# Shaping a minibinder against a cyanobacterial aspartic protease

The surface this binder covers is made of a short helix, a neighbouring strand and arginine-bearing loops, with hydrophobic side chains lying among the charged ones. It belongs to a clan AA aspartic protease from Cyanophyceae.

Target sequence: MIQGTVVGLQARISLVLRVAGRSDLEVECIVDTGFEGALTLPPAVIDHLDLPYLSEISANLADNTDVIANVYRATILWRGVERNIAVLAMGRRPLIGTALLADYHLSVDFYEGGSVIIDDIL

Starting binder, 64 residues: MDWVLEVEYDGETTRFEVPRPDYAFEKLLQFVDAFLPDGDSDALVKQEPGEYQYGQIKARIYRK

Structure prediction before any mutation:
Amino acid sequence: MIQGTVVGLQARISLVLRVAGRSDLEVECIVDTGFEGALTLPPAVIDHLDLPYLSEISANLADNTDVIANVYRATILWRGVERNIAVLAMGRRPLIGTALLADYHLSVDFYEGGSVIIDDIL
Amino acid sequence: MDWVLEVEYDGETTRFEVPRPDYAFEKLLQFVDAFLPDGDSDALVKQEPGEYQYGQIKARIYRK
């Protein structure tokens, strides 16, 4: 079970990153069910962590313009298990997408201080 | 690039050169938002050169 808190009507959880040569880091993320990837991180943070570059992708924005997003590799602890995931370098706040939520139940009480729970589907 | 942000976090320091001070504060906020859930947004409001500390995040913003 992963637990988090609603702040400013955003479902927030802490994600553990494992970075080679460093202690584990906790990153505050927003759960975004409209994001089909695993994780986004702000570009300055990716630079600081020196995450390995993988590729770039083209993403289409709501105004029908294309942007280039760089993709990096990160190792996380997800439900107590190490996973290697693709990380998109974009945005100001880290996002967790449906690639990590897949096969889990997400429960969110949307009020200030409300609970966020990610747990097994019963 | 006339401005510098240096961020020290978790034993490492990263230097960013930017054209304007507001870009430096935007990058600093990326660290604060990622690593400090209840971080202080005063750095964005004031946008003054100087030294900033938010928990383990230490930052310097200055003109070259």

The binder's first two strands and their connecting loop meet the target's Arg22, Leu25 and the helix carrying Ala44, Asp47 and His48. The binder's first helix also lies against that helix, and reaches the target's Val27, Glu28 and the loop from Arg92 to Pro94.

All structures and changes in binding here are computational predictions, not measurements. Each mutant is made from the best design so far and compared with it.

## 1. Phe35 to Tyr

Changing the binder's Phe35 to Tyr sharply decreases predicted affinity. From the first helix, the phenyl ring rests against the target's Val27 and Val45, whereas the mutant cannot be placed reliably. The added hydroxyl probably suits these nonpolar neighbours poorly.

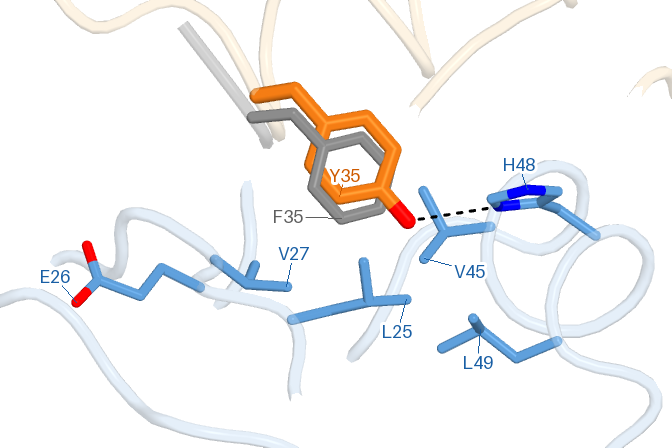
Phe35 to Tyr near target Val27, Val45 and Leu49, with the old side chain gray, the new one orange and target residues blue. Dashes in these pictures mark polar contacts in a single prediction; the description keeps to bonds found in a majority of the models.

## 2. Thr14 to Asn

Thr14 to Asn, in the binder's second strand, is expected to hurt badly. Threonine lies against the target's His48 and hydrogen-bonds to it; with asparagine, the binding geometry is uncertain. An amide can also form hydrogen bonds, but may hold its polar atoms at the wrong distance here.

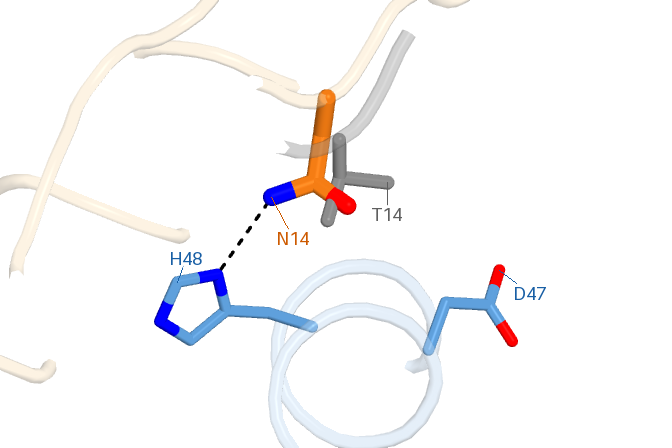
Thr14 to Asn beside target Asp47 and His48.

## 3. Asp10 to Lys

Mutating Asp10 to Lys, in the loop between the binder's first two strands, is predicted to destabilize the complex greatly. Aspartate forms a salt bridge with the target's Arg22 and touches Leu25. The mutant has no dependable placement, plausibly because an attraction has become a repulsion.

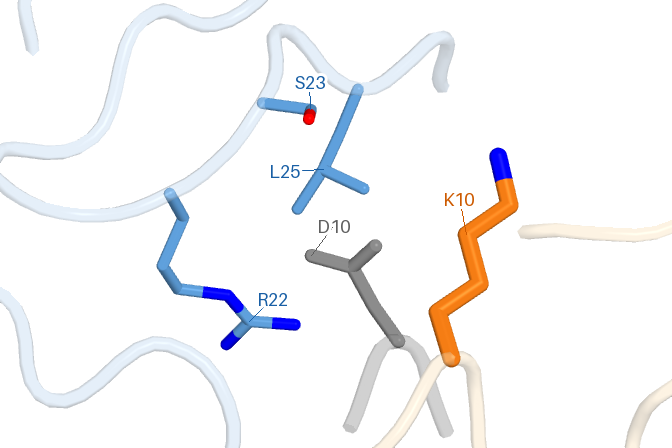
Asp10 to Lys near target Arg22, Ser23 and Leu25.

## 4. Ala34 to Lys

With Ala34 to Lys in the binder's helix, predicted affinity falls steeply. Alanine sits against the target's Pro94, close enough for a backbone-to-backbone hydrogen bond with Glu28. The mutant's contacts are unresolved, but such a close approach probably leaves little room for lysine.

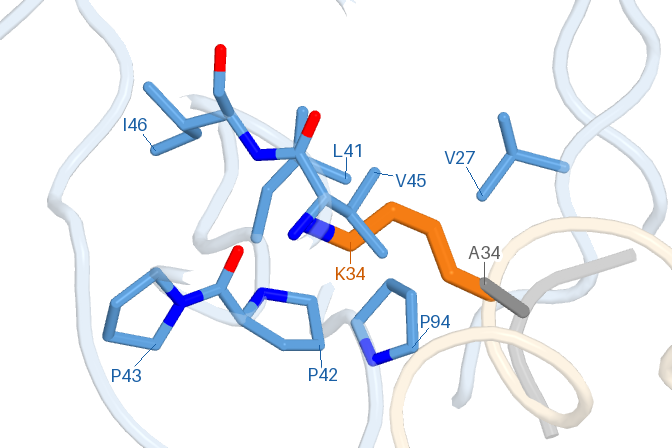
Ala34 to Lys, laid onto the earlier design's pose, among target Val27, Val45 and Pro94.

## 5. Phe35 to Asp

The binder mutation Phe35 to Asp is expected to hurt severely. It removes the ring covering the target's Val27 and Val45, and no convincing complex emerges. A short carboxylate would cover less of that surface and shed water with little compensation.

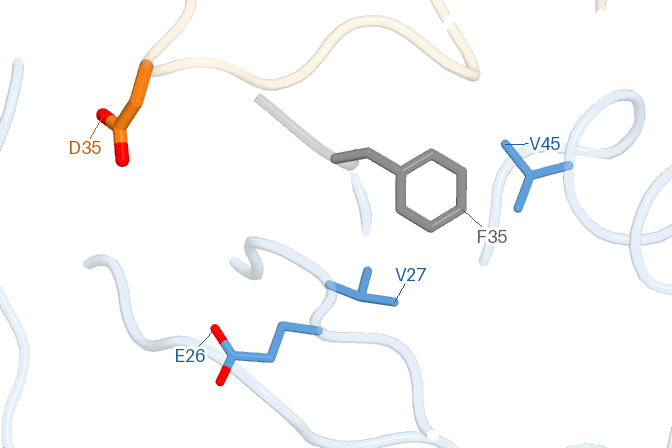
Phe35 to Asp, laid onto the earlier design's pose, near target Glu26, Val27 and Val45.

## 6. Pro37 to Asn

Pro37 to Asn, in the loop after the binder's helix, leaves predicted affinity about the same. Proline leans on the target's Glu28, while asparagine only grazes Glu28 and Arg12. This contact seems to contribute little, and proline stays.

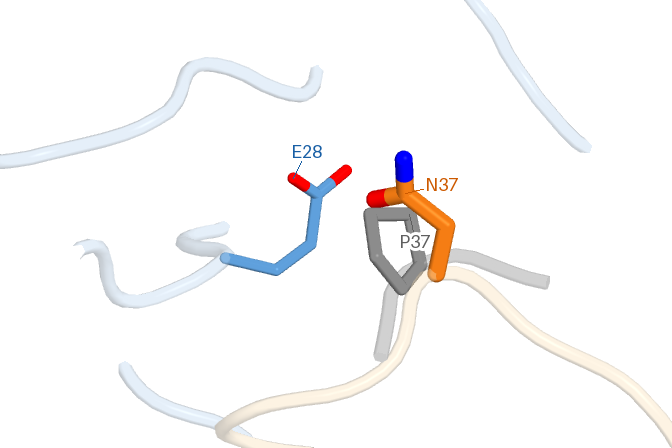
Pro37 to Asn beside target Glu28.

## 7. Phe35 to Lys

Taking the binder's Phe35 to Lys is predicted to destabilize the complex strongly. No trustworthy arrangement replaces the ring's packing against the target's Val27 and Val45. Tyrosine, aspartate and lysine all add polarity, which suggests that this patch prefers a purely hydrophobic partner.

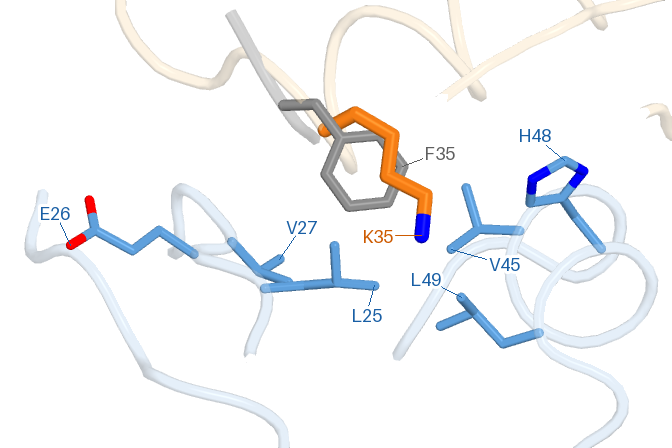
Phe35 to Lys, laid onto the earlier design's pose, near target Val27, Val45 and His48.

## 8. Leu29 to Ile

Leu29 to Ile, in the binder's helix, decreases predicted affinity. Leucine contacts the target's Arg92, and the mutant's position on the target is unclear. Isoleucine branches next to the backbone, which may suit a helix less well, though the contacts cannot confirm this. The starting binder remains the best design so far.

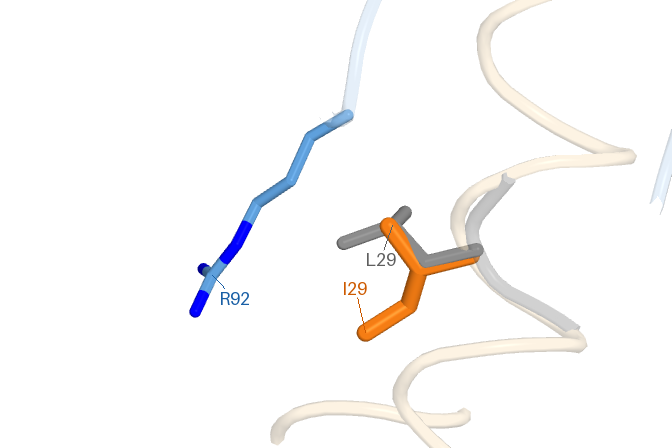
Leu29 to Ile beside target Arg92.

## 9. Glu12 to Lys

Glu12 to Lys, in the binder's second strand, increases predicted affinity. Glutamate simply lies against the target's Arg22. Lysine keeps that contact, reaches the target's His48, hydrogen-bonds to its backbone and forms a salt bridge with Asp50. The binder's Tyr9 also settles against His48. These gains apparently outweigh having a positive charge close to Arg22, and Lys12 is carried forward.

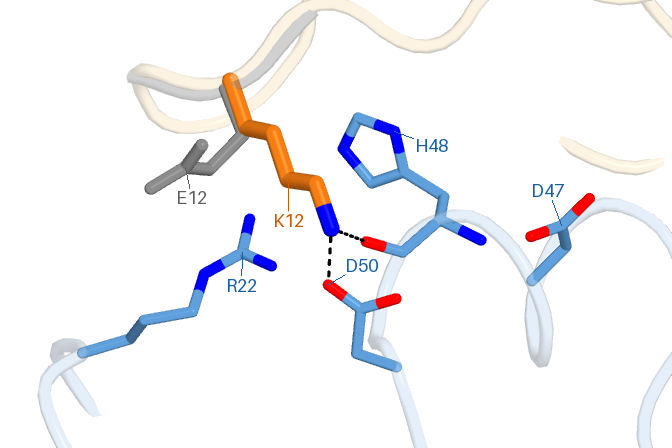
Glu12 to Lys among target Arg22, His48 and Asp50.

## 10. Gln30 to Asn

Shortening Gln30 to Asn in the binder's helix is predicted to stabilize the complex. Glutamine touches the target's Pro42 and Ala44 and hydrogen-bonds to the Ala44 backbone. Asparagine stays on Pro42 but bonds to the backbone of Arg92 instead. The shorter amide may fit better between these loops, even though the binder's Lys12 loses its salt bridge to the target's Asp50 in this model. Asn30 joins Lys12 in the best design so far.

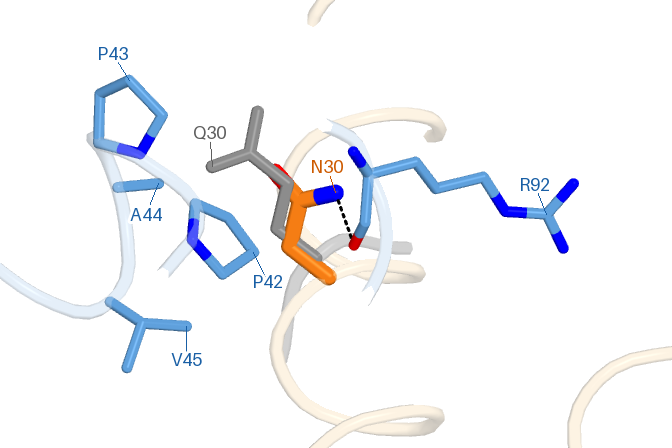
Gln30 to Asn among target Pro42, Ala44 and Arg92.

## 11. Ala34 to Phe

Changing the binder's Ala34 to Phe brings a large decrease in predicted affinity. Alanine's close fit with the target's Pro94 and Glu28 gives way to a poorly defined complex. Since a hydrophobic ring fares as badly as lysine, size is the likely problem.

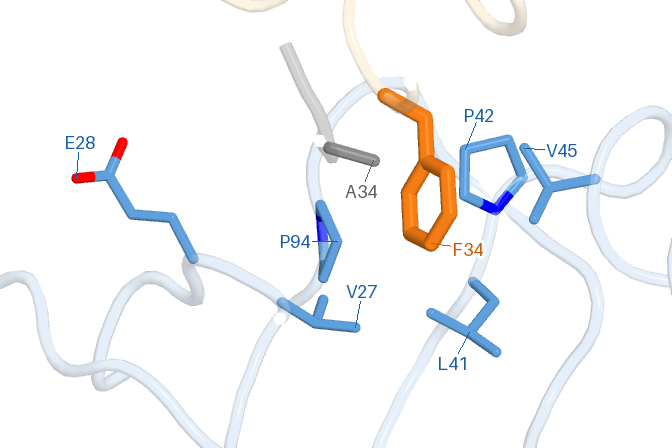
Ala34 to Phe among target Val27, Glu28 and Pro94.

## 12. Tyr9 to Val

Tyr9 to Val, in the binder's first strand, is expected to make little difference. Tyrosine touches the target's Leu25 and His48, with a backbone hydrogen bond to the latter. Valine still touches His48, but its backbone bonds to the target's Arg22.

Meanwhile the binder's Asp10 loses its Arg22 contacts, including the salt bridge. That hints that losing this bridge is easier to absorb than reversing the charge. Tyr9 is retained.

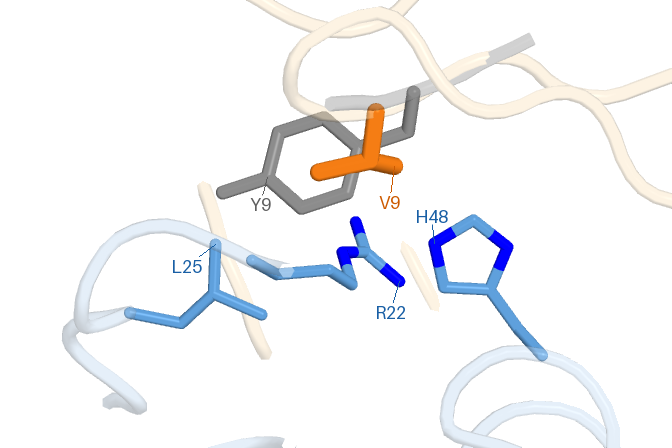
Tyr9 to Val near target Arg22, Leu25 and His48.

## 13. Leu29 to Phe

The binder mutation Leu29 to Phe leaves predicted affinity essentially unchanged. In the best design so far, leucine only brushes the target's Arg92, and phenylalanine finds no lasting partner. The larger hydrophobic surface seems to go unused, and the mutation is not kept.

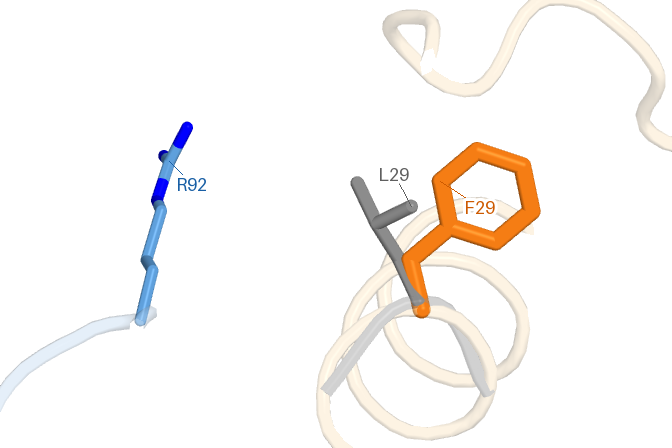
Leu29 to Phe with target Arg92.

## 14. Tyr9 to His

Mutating the binder's Tyr9 to His is predicted to be about neutral. Histidine gives up tyrosine's packing on the target's Leu25 and His48, but keeps the backbone hydrogen bond to His48 and adds a side-chain bond to it. The binder's Asp10 loses a backbone bond to the target's Arg22. Gains and losses appear to balance, and tyrosine stays.

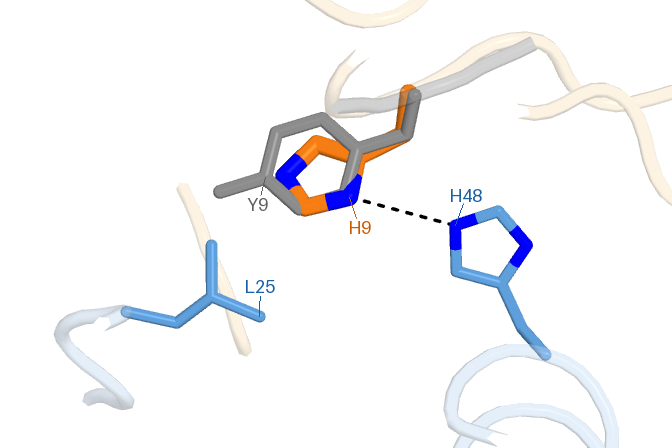
Tyr9 to His near target Leu25 and His48.

## 15. Thr14 to Ser

With the binder's Thr14 changed to Ser, predicted affinity holds steady. Serine preserves both the packing and the hydrogen bond with the target's His48, while the binder's Glu26 gains a salt bridge to the target's Arg92. Set beside the asparagine mutant, this suggests that a hydroxyl near the backbone matters more than threonine's methyl group. Thr14 remains.

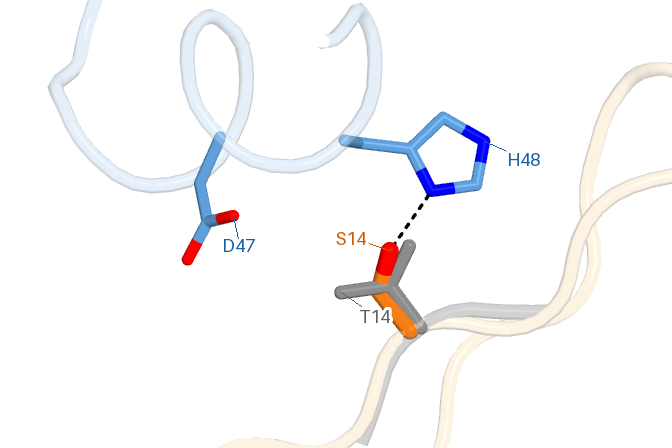
Thr14 to Ser beside target Asp47 and His48.

## 16. Asn30 to Glu

Asn30 to Glu, in the binder's helix, is expected to hurt greatly. Glutamate touches the target's Pro42 and Arg92 but lacks asparagine's hydrogen bond to the Arg92 backbone. Contacts regained elsewhere, binder Lys12 with target Asp50 and binder Pro37 with target Glu28, do not compensate. Glutamine and asparagine can both donate a hydrogen bond to a backbone carbonyl, and glutamate's inability to do so may explain the loss.

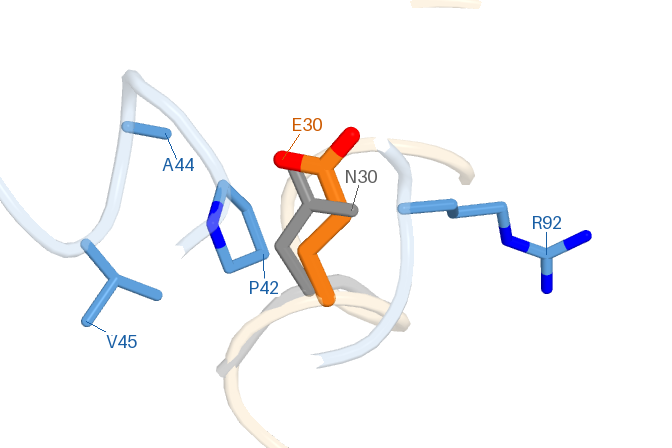
Asn30 to Glu among target Pro42, Ala44 and Arg92.

## 17. Asp33 to Asn

Changing Asp33 to Asn in the binder's helix scarcely moves predicted affinity. Salt bridges to the target's Arg92 and Arg93 disappear, while packing against Arg93 persists. These ion pairs may offer little net gain over interacting with water. The design keeps Asp33.

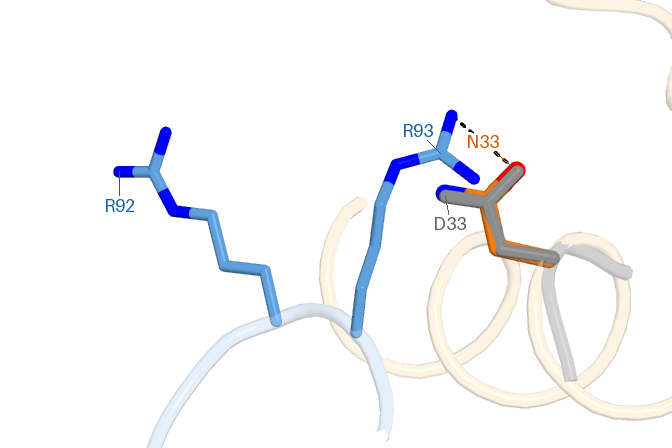
Asp33 to Asn beside target Arg92 and Arg93.

## 18. Ala34 to Lys

Ala34 to Lys, now in a binder carrying Lys12 and Asn30, is again predicted to destabilize the complex severely. Alanine holds close to the target's Glu28 and Pro94, whereas the mutant finds no clear seat. The apparent lack of room persists in this background.

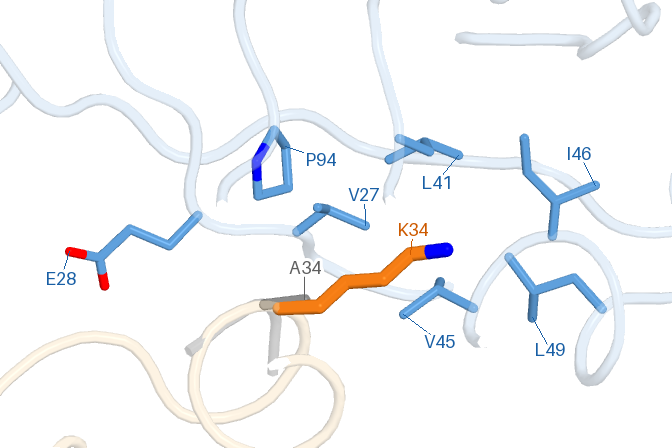
Ala34 to Lys, laid onto the earlier design's pose, among target Val27, Glu28 and Pro94.

## 19. Leu29 to Lys

The binder mutation Leu29 to Lys is expected to help. Leucine makes only glancing contact with the target's Arg92, and lysine has no persistent contact with the target at all. The binder's Phe31 also loses its packing against the target's Val45, so the contacts do not explain the gain. Lys29 is kept.

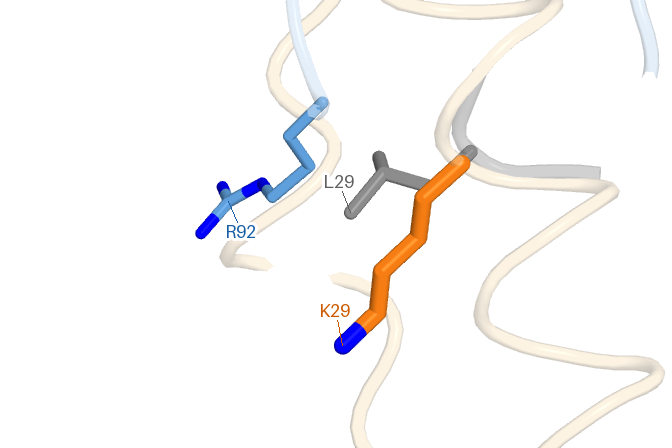
Leu29 to Lys with target Arg92.

## What this target wants from a binder

The best design overall combines Glu12 to Lys, Gln30 to Asn and Leu29 to Lys, and its predicted affinity is far higher than the starting binder's.

Final sequence: MDWVLEVEYDGKTTRFEVPRPDYAFEKLKNFVDAFLPDGDSDALVKQEPGEYQYGQIKARIYRK

Its interface is modelled with confidence. The salt bridge from binder Lys12 to target Asp50 is present again, alongside one from binder Asp42 to target Arg92.

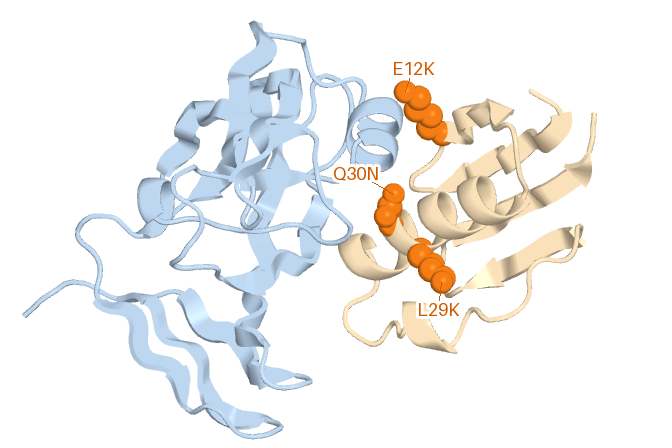
The whole final complex, with the target pale blue, the binder pale orange and side chains that differ from the start as orange spheres.

On the binder's helix, the predictions favor phenylalanine at 35 against the target's Val27 and Val45, and a small alanine at 34 where the backbones meet. Position 30 does best with a neutral amide that bonds to the target's backbone, asparagine ahead of glutamine. Lysine is favored at 29, for no evident reason at the interface.

On the binder's strands and their connecting loop, the predictions favor a short hydroxyl side chain at 14 for the target's His48, lysine at 12 for His48 and Asp50, and aspartate at 10 facing Arg22. The binder's Phe16 and Phe31 also cover the target helix, though neither is tested. Binder positions 9, 33 and 37 tolerate the substitutions tried.

The changes to avoid in the binder, by these predictions, are bulk at 34, polarity or charge at 35, lysine at 10, asparagine at 14, glutamate at 30 and, less severely, isoleucine at 29.